# Fitting a minibinder to a HicB family antitoxin

A surface that mixes exposed nonpolar side chains with carboxylates poses a double problem: a binder has to cover the greasy parts without stripping water from charges it cannot pair. This site on a bacterial HicB family antitoxin, from a type II toxin-antitoxin system, presented such a mixture across its strands and loops.

Target sequence: MKYKGYEAIIEYDEEDRLFFGRVINIKDIIVFDGLSVDELEQSFQDVIDEYLADCQALNKTPEKPLSKSSSSINAG

Starting minibinder, 85 residues: SNPKELLEKIKNGEDISGVSDEEIIEVFLENFPDESPEVVKEVTQKLLEQLPKRKGKRKERVRLKQIRRMLENPEEFKELIKANQ

Predicted complex (target, then binder):
Amino acid sequence: MKYKGYEAIIEYDEEDRLFFGRVINIKDIIVFDGLSVDELEQSFQDVIDEYLADCQALNKTPEKPLSKSSSSINAG
Amino acid sequence: SNPKELLEKIKNGEDISGVSDEEIIEVFLENFPDESPEVVKEVTQKLLEQLPKRKGKRKERVRLKQIRRMLENPEEFKELIKANQ
Repeated sequence: MKYKGYEAIIEYDEEDRLFFGRVINIKDIIVFDGLSVDELEQSFQDVIDEYLADCQALNKTPEKPLSKSSSSINAG
Repeated sequence: SNPKELLEKIKNGEDISGVSDEEIIEVFLENFPDESPEVVKEVTQKLLEQLPKRKGKRKERVRLKQIRRMLENPEEFKELIKANQ
């Protein structure tokens, strides 16, 4: 799952019928959840937008994930 | 209750809403004995701060499941440790 260059790993929990995710390849701990794929995607976008807004408010440079150009395309 | 008993409750998906952050930190300290205790405590506190503490049964279940996930997949927690050293 990708948004604004950030990636997240997703898990589905059958017991609670709940999706939960964690943003990867950054130092900060950013987590989110949703009851459906659509809600989960919205939650992901919301936490990233909130993270970026918080960084701006604190005059902090947001972390950039390292894997932007490592998306799996065979550029030959 | 000791950290080993709490770990079993977490693994079984039992309700931990009455468990303090300090008790959860002790579980992580017990499960990552080869890591710096100060860093384990710091990273666990940061994790708990990001987990939902707000209203709703769902938020309590998400909190439990995120904690369980880190304990059952220690490589993920170790990556956070490395990132915060």

The binder's helix 4 lay across target Leu18, Phe20 and Val31, with its basic side chains reaching the surrounding acids. Helices 3 and 5 met the target loop bearing Lys27 and Ile29. Every structure and every change in binding described here was computed, and none was checked by measurement. Each trial modified the running best, initially the starting design.

## Trial 1: E79D

The E79D replacement in helix 5 was computed to be neutral and was not kept. Neither glutamate nor the shorter aspartate held a lasting contact with the target, and the charge stayed the same.

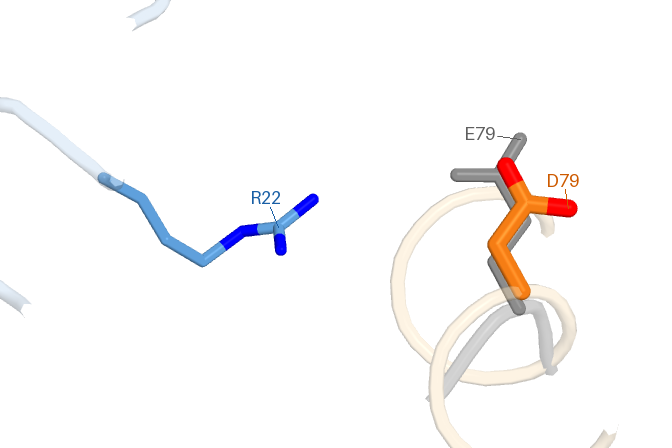
E79D near target Arg22, with the old side chain gray, the new one orange and the target blue. In every panel, a dashed line is a polar contact in that particular model; some don't hold up in repeat predictions, and the text doesn't count them.

## Trial 2: K65S

K65S, in helix 4, was computed to be unfavorable. Binder Lys65 had rested against target Asp13 and Phe20 and formed salt bridges with Asp13, Glu15 and Asp16. The serine variant could not be placed reliably, plausibly because it lacked the reach and charge to engage this acidic cluster.

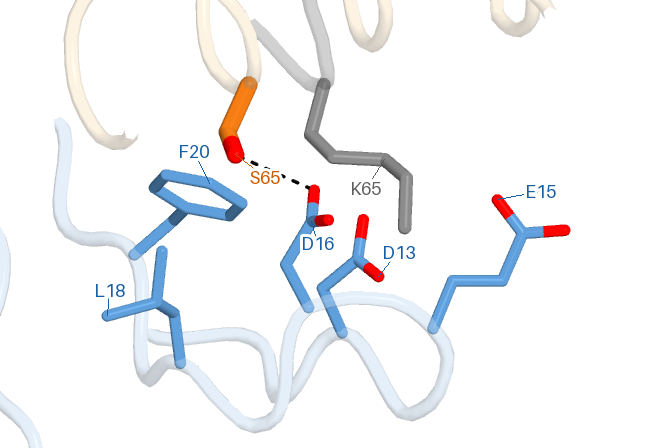
K65S with target Asp13, Glu15, Asp16 and Phe20.

## Trial 3: K65N

Asparagine at the same position, K65N, was also computed to be unfavorable, so lysine stayed. Again no dependable binding geometry emerged. A neutral amide can donate hydrogen bonds, but apparently could not stand in for a long cation among carboxylates.

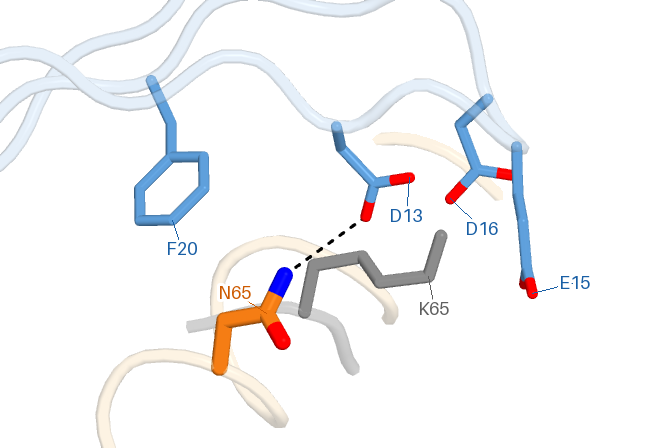
K65N with target Asp13, Glu15, Asp16 and Phe20.

## Trial 4: Q66H

Q66H, in helix 4, was computed to be favorable and gave a new running best. Histidine kept glutamine's packing against target Phe20 and Val31 but lost its hydrogen bond to the Gly21 backbone. Elsewhere, binder Pro52 gained contact with target Val31 and Phe32, binder Arg54 paired with target Asp33, and binder Val62 left target Leu18. The flat ring may have suited the nonpolar patch, although these wider adjustments could also have contributed.

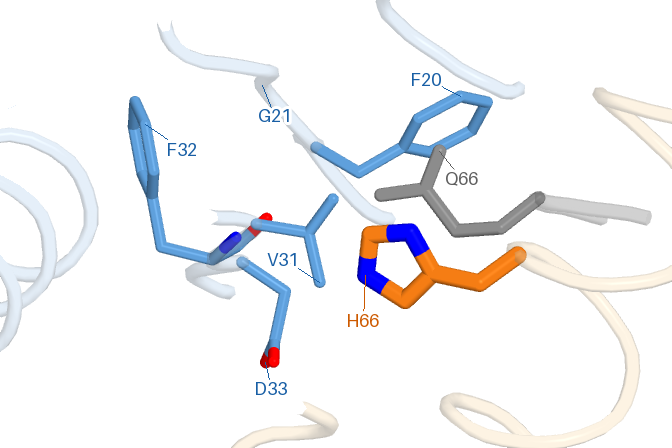
Q66H with target Phe20, Gly21 and Val31.

## Trial 5: R58Y

The helix 4 replacement R58Y was computed to be unfavorable and was set aside. Binder Arg58 had formed salt bridges with target Asp33 and Glu39 while leaning on Leu35. Tyrosine retained only the Leu35 contact. Binder Val62 regained target Leu18, which seemingly did not repay the lost ion pairs.

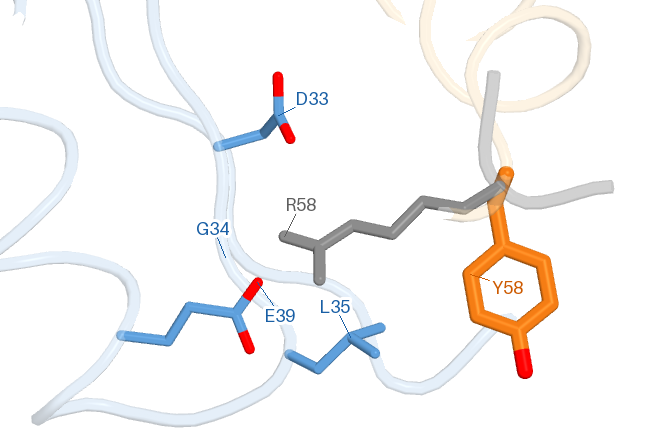
R58Y with target Asp33, Leu35 and Glu39.

## Trial 6: V62Y

Enlarging a helix 4 valine through V62Y was computed to be unfavorable, and valine remained. It had touched target Asp33, whereas tyrosine also reached Leu18 and Leu35. Binder His66 gained a hydrogen bond to target Asp33, but binder Arg58 lost its hold on target Asp33 and Leu35. The bulky ring probably made its contacts at a neighbor's expense.

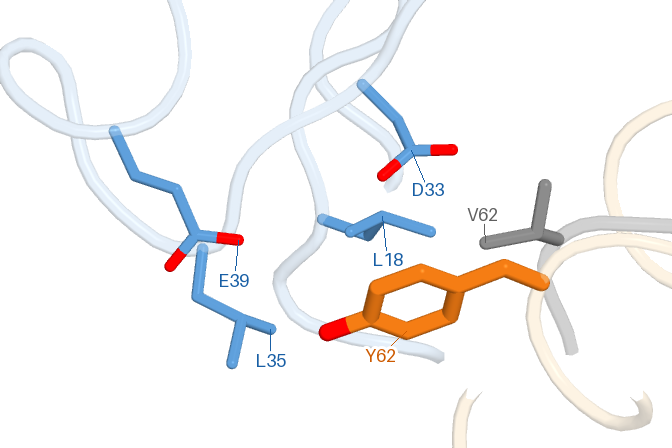
V62Y with target Leu18, Asp33 and Leu35.

## Trial 7: H66K

H66K was computed to be strongly unfavorable and was discarded. Binder His66 had covered target Phe20 and Val31, and the lysine variant yielded no trustworthy model of the complex. Despite the acids nearby, a full positive charge likely sat poorly on this nonpolar spot.

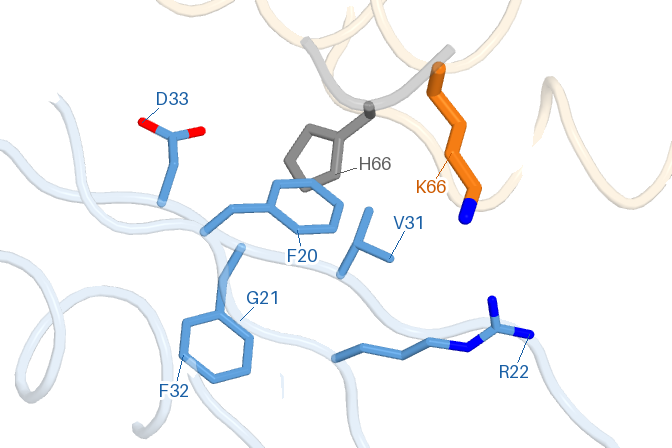
H66K with target Phe20, Arg22 and Val31.

## Trial 8: R54Y, K65Y, E76M and E79P

Together, R54Y, K65Y, E76M and E79P were computed to be strongly unfavorable, and none was kept. In the running best, the binder's loop residue Arg54 paired with target Asp33, and binder Lys65 with target Asp13 and Asp16. In helix 5, Glu79 now paired with target Arg22, while Glu76 grazed target Ile9 and Arg22. The variant's placement was uncertain. Lost ion pairs and a proline within a helix were plausible causes, but their effects could not be separated.

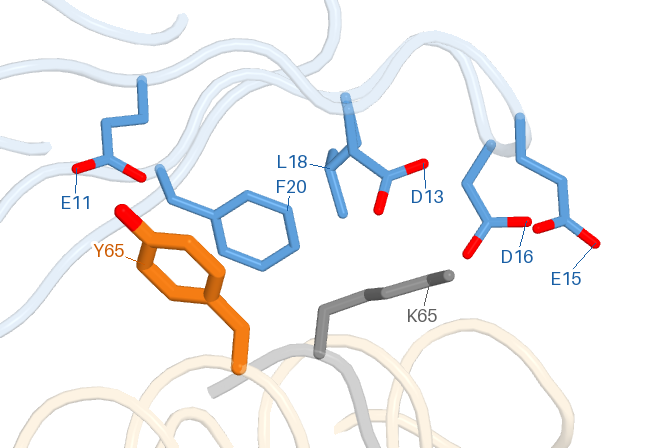
K65Y with target Asp13, Glu15, Asp16 and Phe20.

## Trial 9: L47I

In helix 3, L47I was computed to be neutral, leaving the running best unchanged. Leucine had touched target Ile29 and Val31, and its isomer reached only Ile29. Binder Lys46 and Gln50 gained hydrogen bonds to the target backbone, while binder Arg54 lost its salt bridge to target Asp33. Such gains and losses may have cancelled.

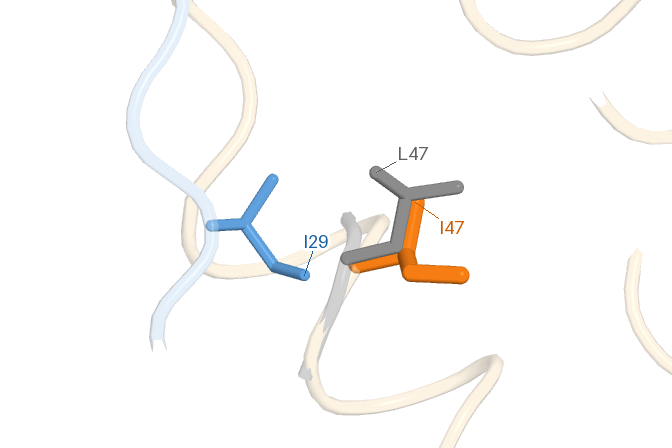
L47I beside target Ile29, with the old binder laid onto the new pose.

## Trial 10: A83L

A83L, in helix 5, was computed to be strongly favorable and joined Q66H in the running best. Alanine had touched target Lys27, whereas leucine lay against Asn25 and Ile26. The longer nonpolar side chain probably covered loop surface that a methyl group could not reach. The shifts elsewhere matched those seen with the neutral L47I, which pointed to leucine's own packing as the source of the gain.

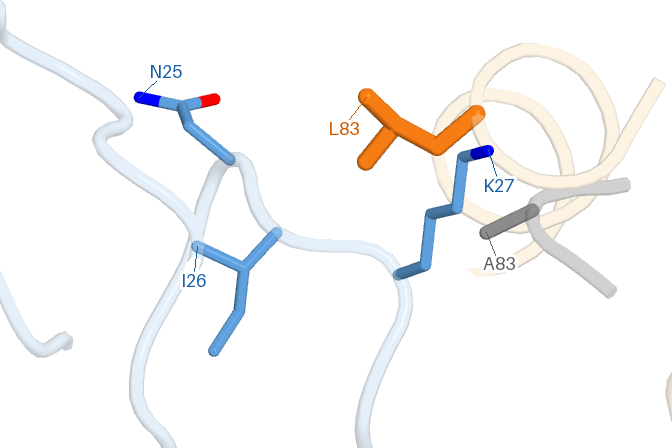
A83L with target Asn25, Ile26 and Lys27.

## Trial 11: R61K

R61K, in helix 4, was computed to be unfavorable and was not adopted. Lysine preserved arginine's packing and salt bridge with target Asp16. Farther away, binder Arg69 gained contact with target Ile9, and binder Gln50 lost its hydrogen bond to the backbone of target Ile29. The local contacts did not explain the result.

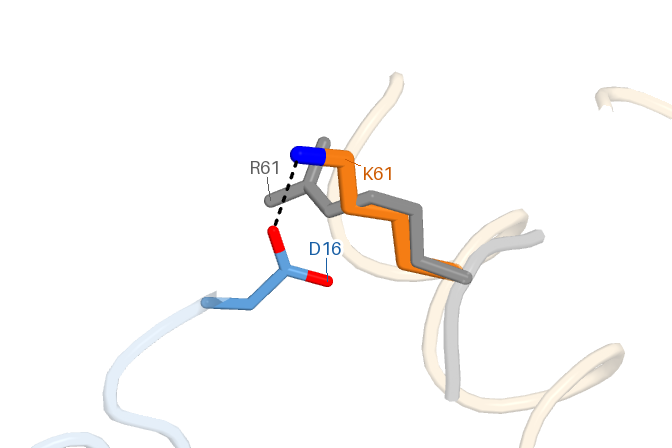
R61K beside target Asp16.

## Trial 12: E30S, Q50E, R61K and M70L

The combination of E30S, Q50E, R61K and M70L was computed to make little difference and was not carried forward. Binder position 30, in helix 2, had no stable target contact in either form. Glu50 in helix 3 still touched target Ile29 but lacked glutamine's hydrogen bonds to target Asp28 and the Ile29 backbone. Binder Lys61 kept the pairing with target Asp16, and binder Leu70 only brushed target Arg22, where methionine had packed. The overall tie could have concealed opposing effects.

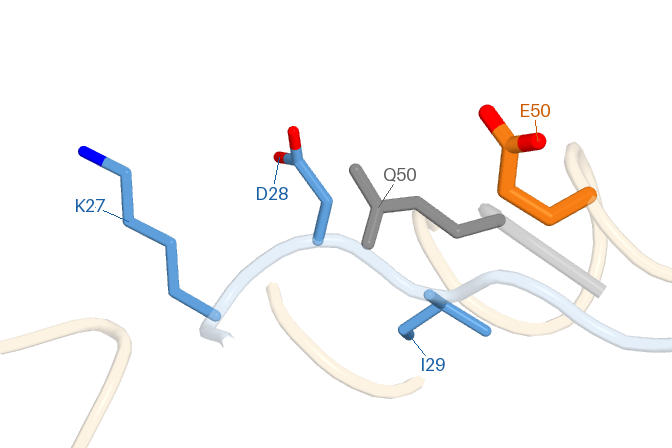
Q50E with target Lys27, Asp28 and Ile29.

## Trial 13: L51I, R54D, R58Y and R61K

As a group, L51I, R54D, R58Y and R61K were computed to be favorable, and all entered the running best. In the binder's loop, Ile51 only skimmed target Val31, where leucine had covered Ile29 and Val31, and position 54 had no persistent contact before or after. Binder Tyr58 gave up arginine's salt bridges but lay against target Leu18, Asp33 and Leu35, with a hydrogen bond to Asp33. Binder Lys61 still paired with target Asp16.

R58Y and R61K had each been computed to be unfavorable alone, so context evidently mattered. Tyrosine seemed better seated than in trial 5, but no single replacement could be credited.

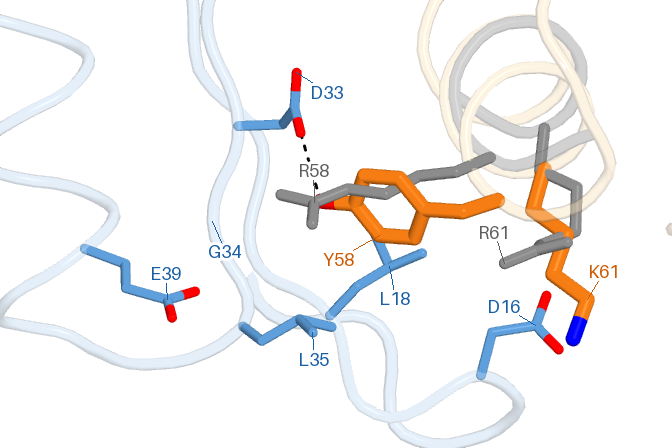
R58Y and R61K with target Asp16, Leu18, Asp33, Leu35 and Glu39.

## Trial 14: R69V

R69V, in helix 4, was computed to be strongly unfavorable and was dropped. Arginine had paired with target Glu11 and lain against Phe20, while valine scarcely reached either. Binder Tyr58 also lost contact with target Leu18 and Asp33. Arginine apparently did double duty, covering an aromatic ring while delivering a charge to the acid beside it.

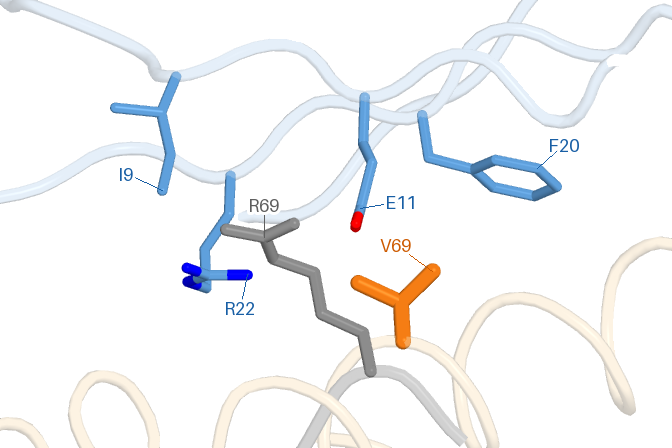
R69V with target Glu11 and Phe20.

## Trial 15: V62T

The V62T replacement was computed to be strongly unfavorable, so valine was retained. Threonine kept the contacts with target Leu18 and Asp33 and added Phe20. However, hydrogen bonds from binder Tyr58 to target Asp33 and from binder Asn84 to the target Lys27 backbone disappeared. Since threonine resembles valine in shape, the cost may have come from partly burying a hydroxyl among nonpolar groups.

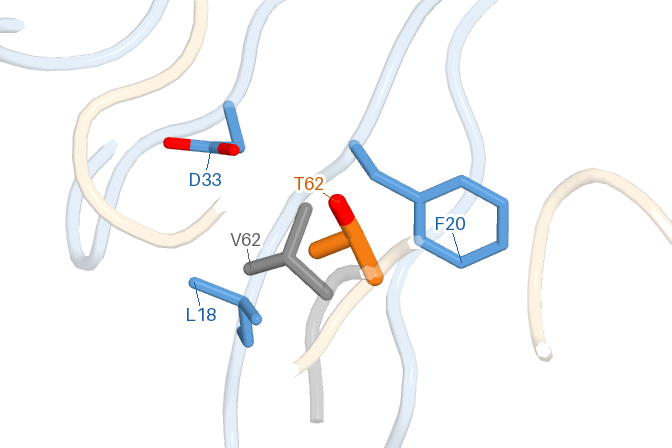
V62T with target Leu18, Phe20 and Asp33.

## Trial 16: L47A, R69M, E79N and L83F

Combining L47A, R69M, E79N and L83F was computed to be strongly unfavorable, and the running best stood. Binder Leu47 had touched target Ile29, binder Arg69 had engaged target Glu11 and Phe20, and binder Leu83 had covered target Asn25 through Lys27. Binder Glu79 had no steady partner. With no reliable model of the variant complex, the cause stayed unresolved, though losing Arg69 was a candidate after trial 14.

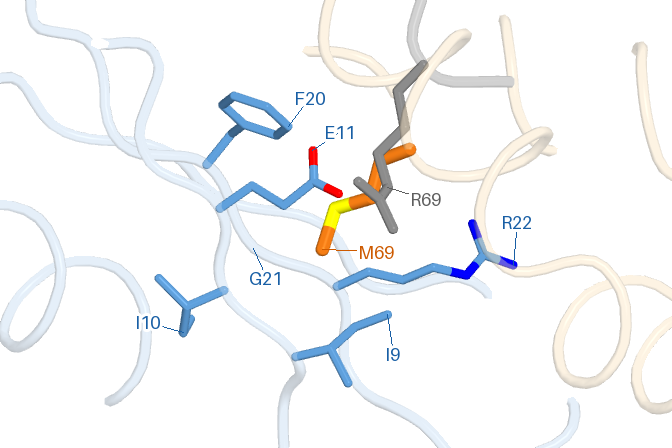
R69M with target Ile9, Glu11, Phe20 and Arg22.

## Trial 17: K65N

Made on this later background, K65N was computed to be strongly unfavorable and was again rejected. Asparagine still touched target Asp13 and Phe20, but offered only a hydrogen bond to Asp16 in place of lysine's salt bridges to Asp13 and Asp16. Binder Tyr58 and Lys59 also let go of target Asp33. The result supported the inference that this position needed a positive charge.

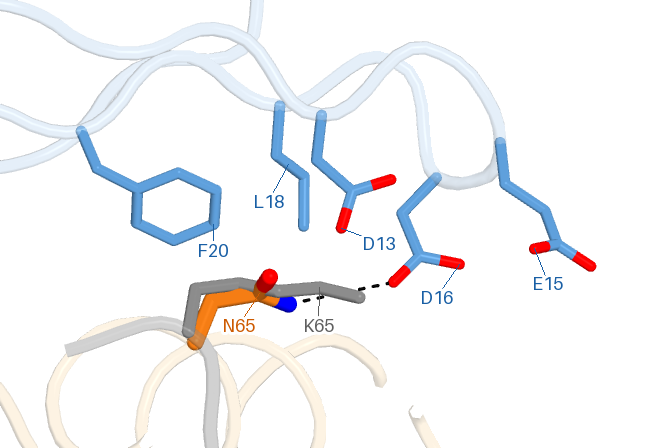
K65N with target Asp13, Asp16, Leu18 and Phe20.

## Trial 18: E76P

E76P, in helix 5, was computed to be strongly unfavorable and was not kept. Glutamate had rested against target Ile9 and Arg22 and formed a salt bridge with the latter. Proline retained only packing with Arg22, and binder Tyr58 lost target Leu18 and Asp33. Besides removing the charge, proline may have disturbed the helix, since it has no backbone amide hydrogen.

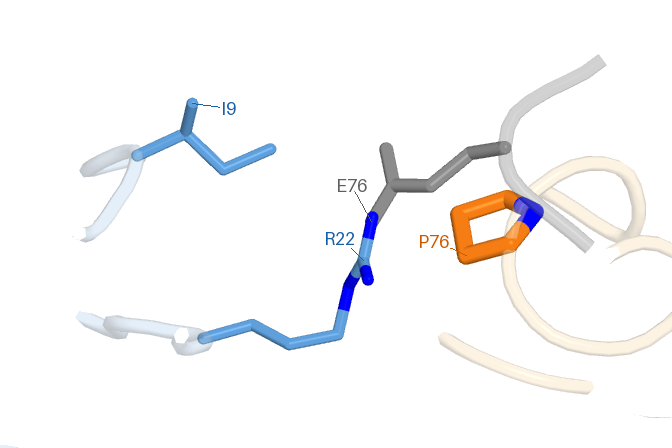
E76P with target Ile9 and Arg22.

## The resulting design

The overall best carried L51I, R54D, R58Y, R61K, Q66H and A83L, and was computed to be far more favorable than the start.

Final sequence: SNPKELLEKIKNGEDISGVSDEEIIEVFLENFPDESPEVVKEVTQKLLEQIPKDKGKYKEKVRLKHIRRMLENPEEFKELIKLNQ

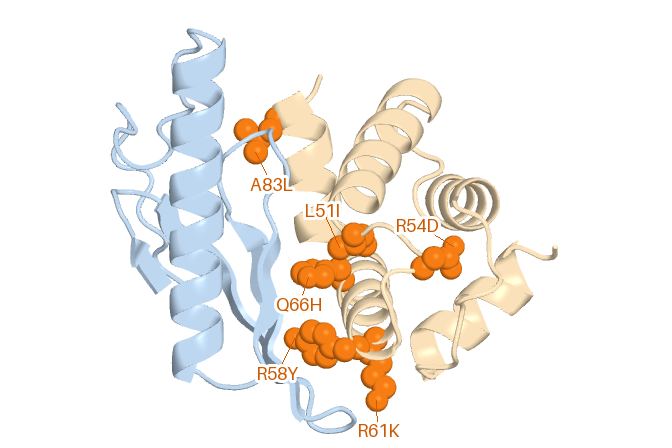
The whole final complex, with the target pale blue, the binder pale orange and side chains that differ from the start as orange spheres.

## What this target wanted from a binder

The predictions favored a helix 4 with long cations facing the acids: binder Lys65 at target Asp13 and Asp16, and binder Arg69 at target Glu11, both also resting on Phe20. Over the nonpolar strand surface they preferred a compact valine at binder position 62 and a histidine ring at 66. Binder Tyr58 and Lys61 were favored only as part of a combination.

In helix 5, the predictions favored binder Leu83 against the target's Asn25 to Lys27 loop and retained binder Glu76 beside target Arg22. Binder positions 47 and 79 tolerated conservative replacements. The changes to avoid, by these predictions, were uncharged residues at binder positions 65 and 69, a bulky or polar side chain at 62, lysine at 66 and proline at 76.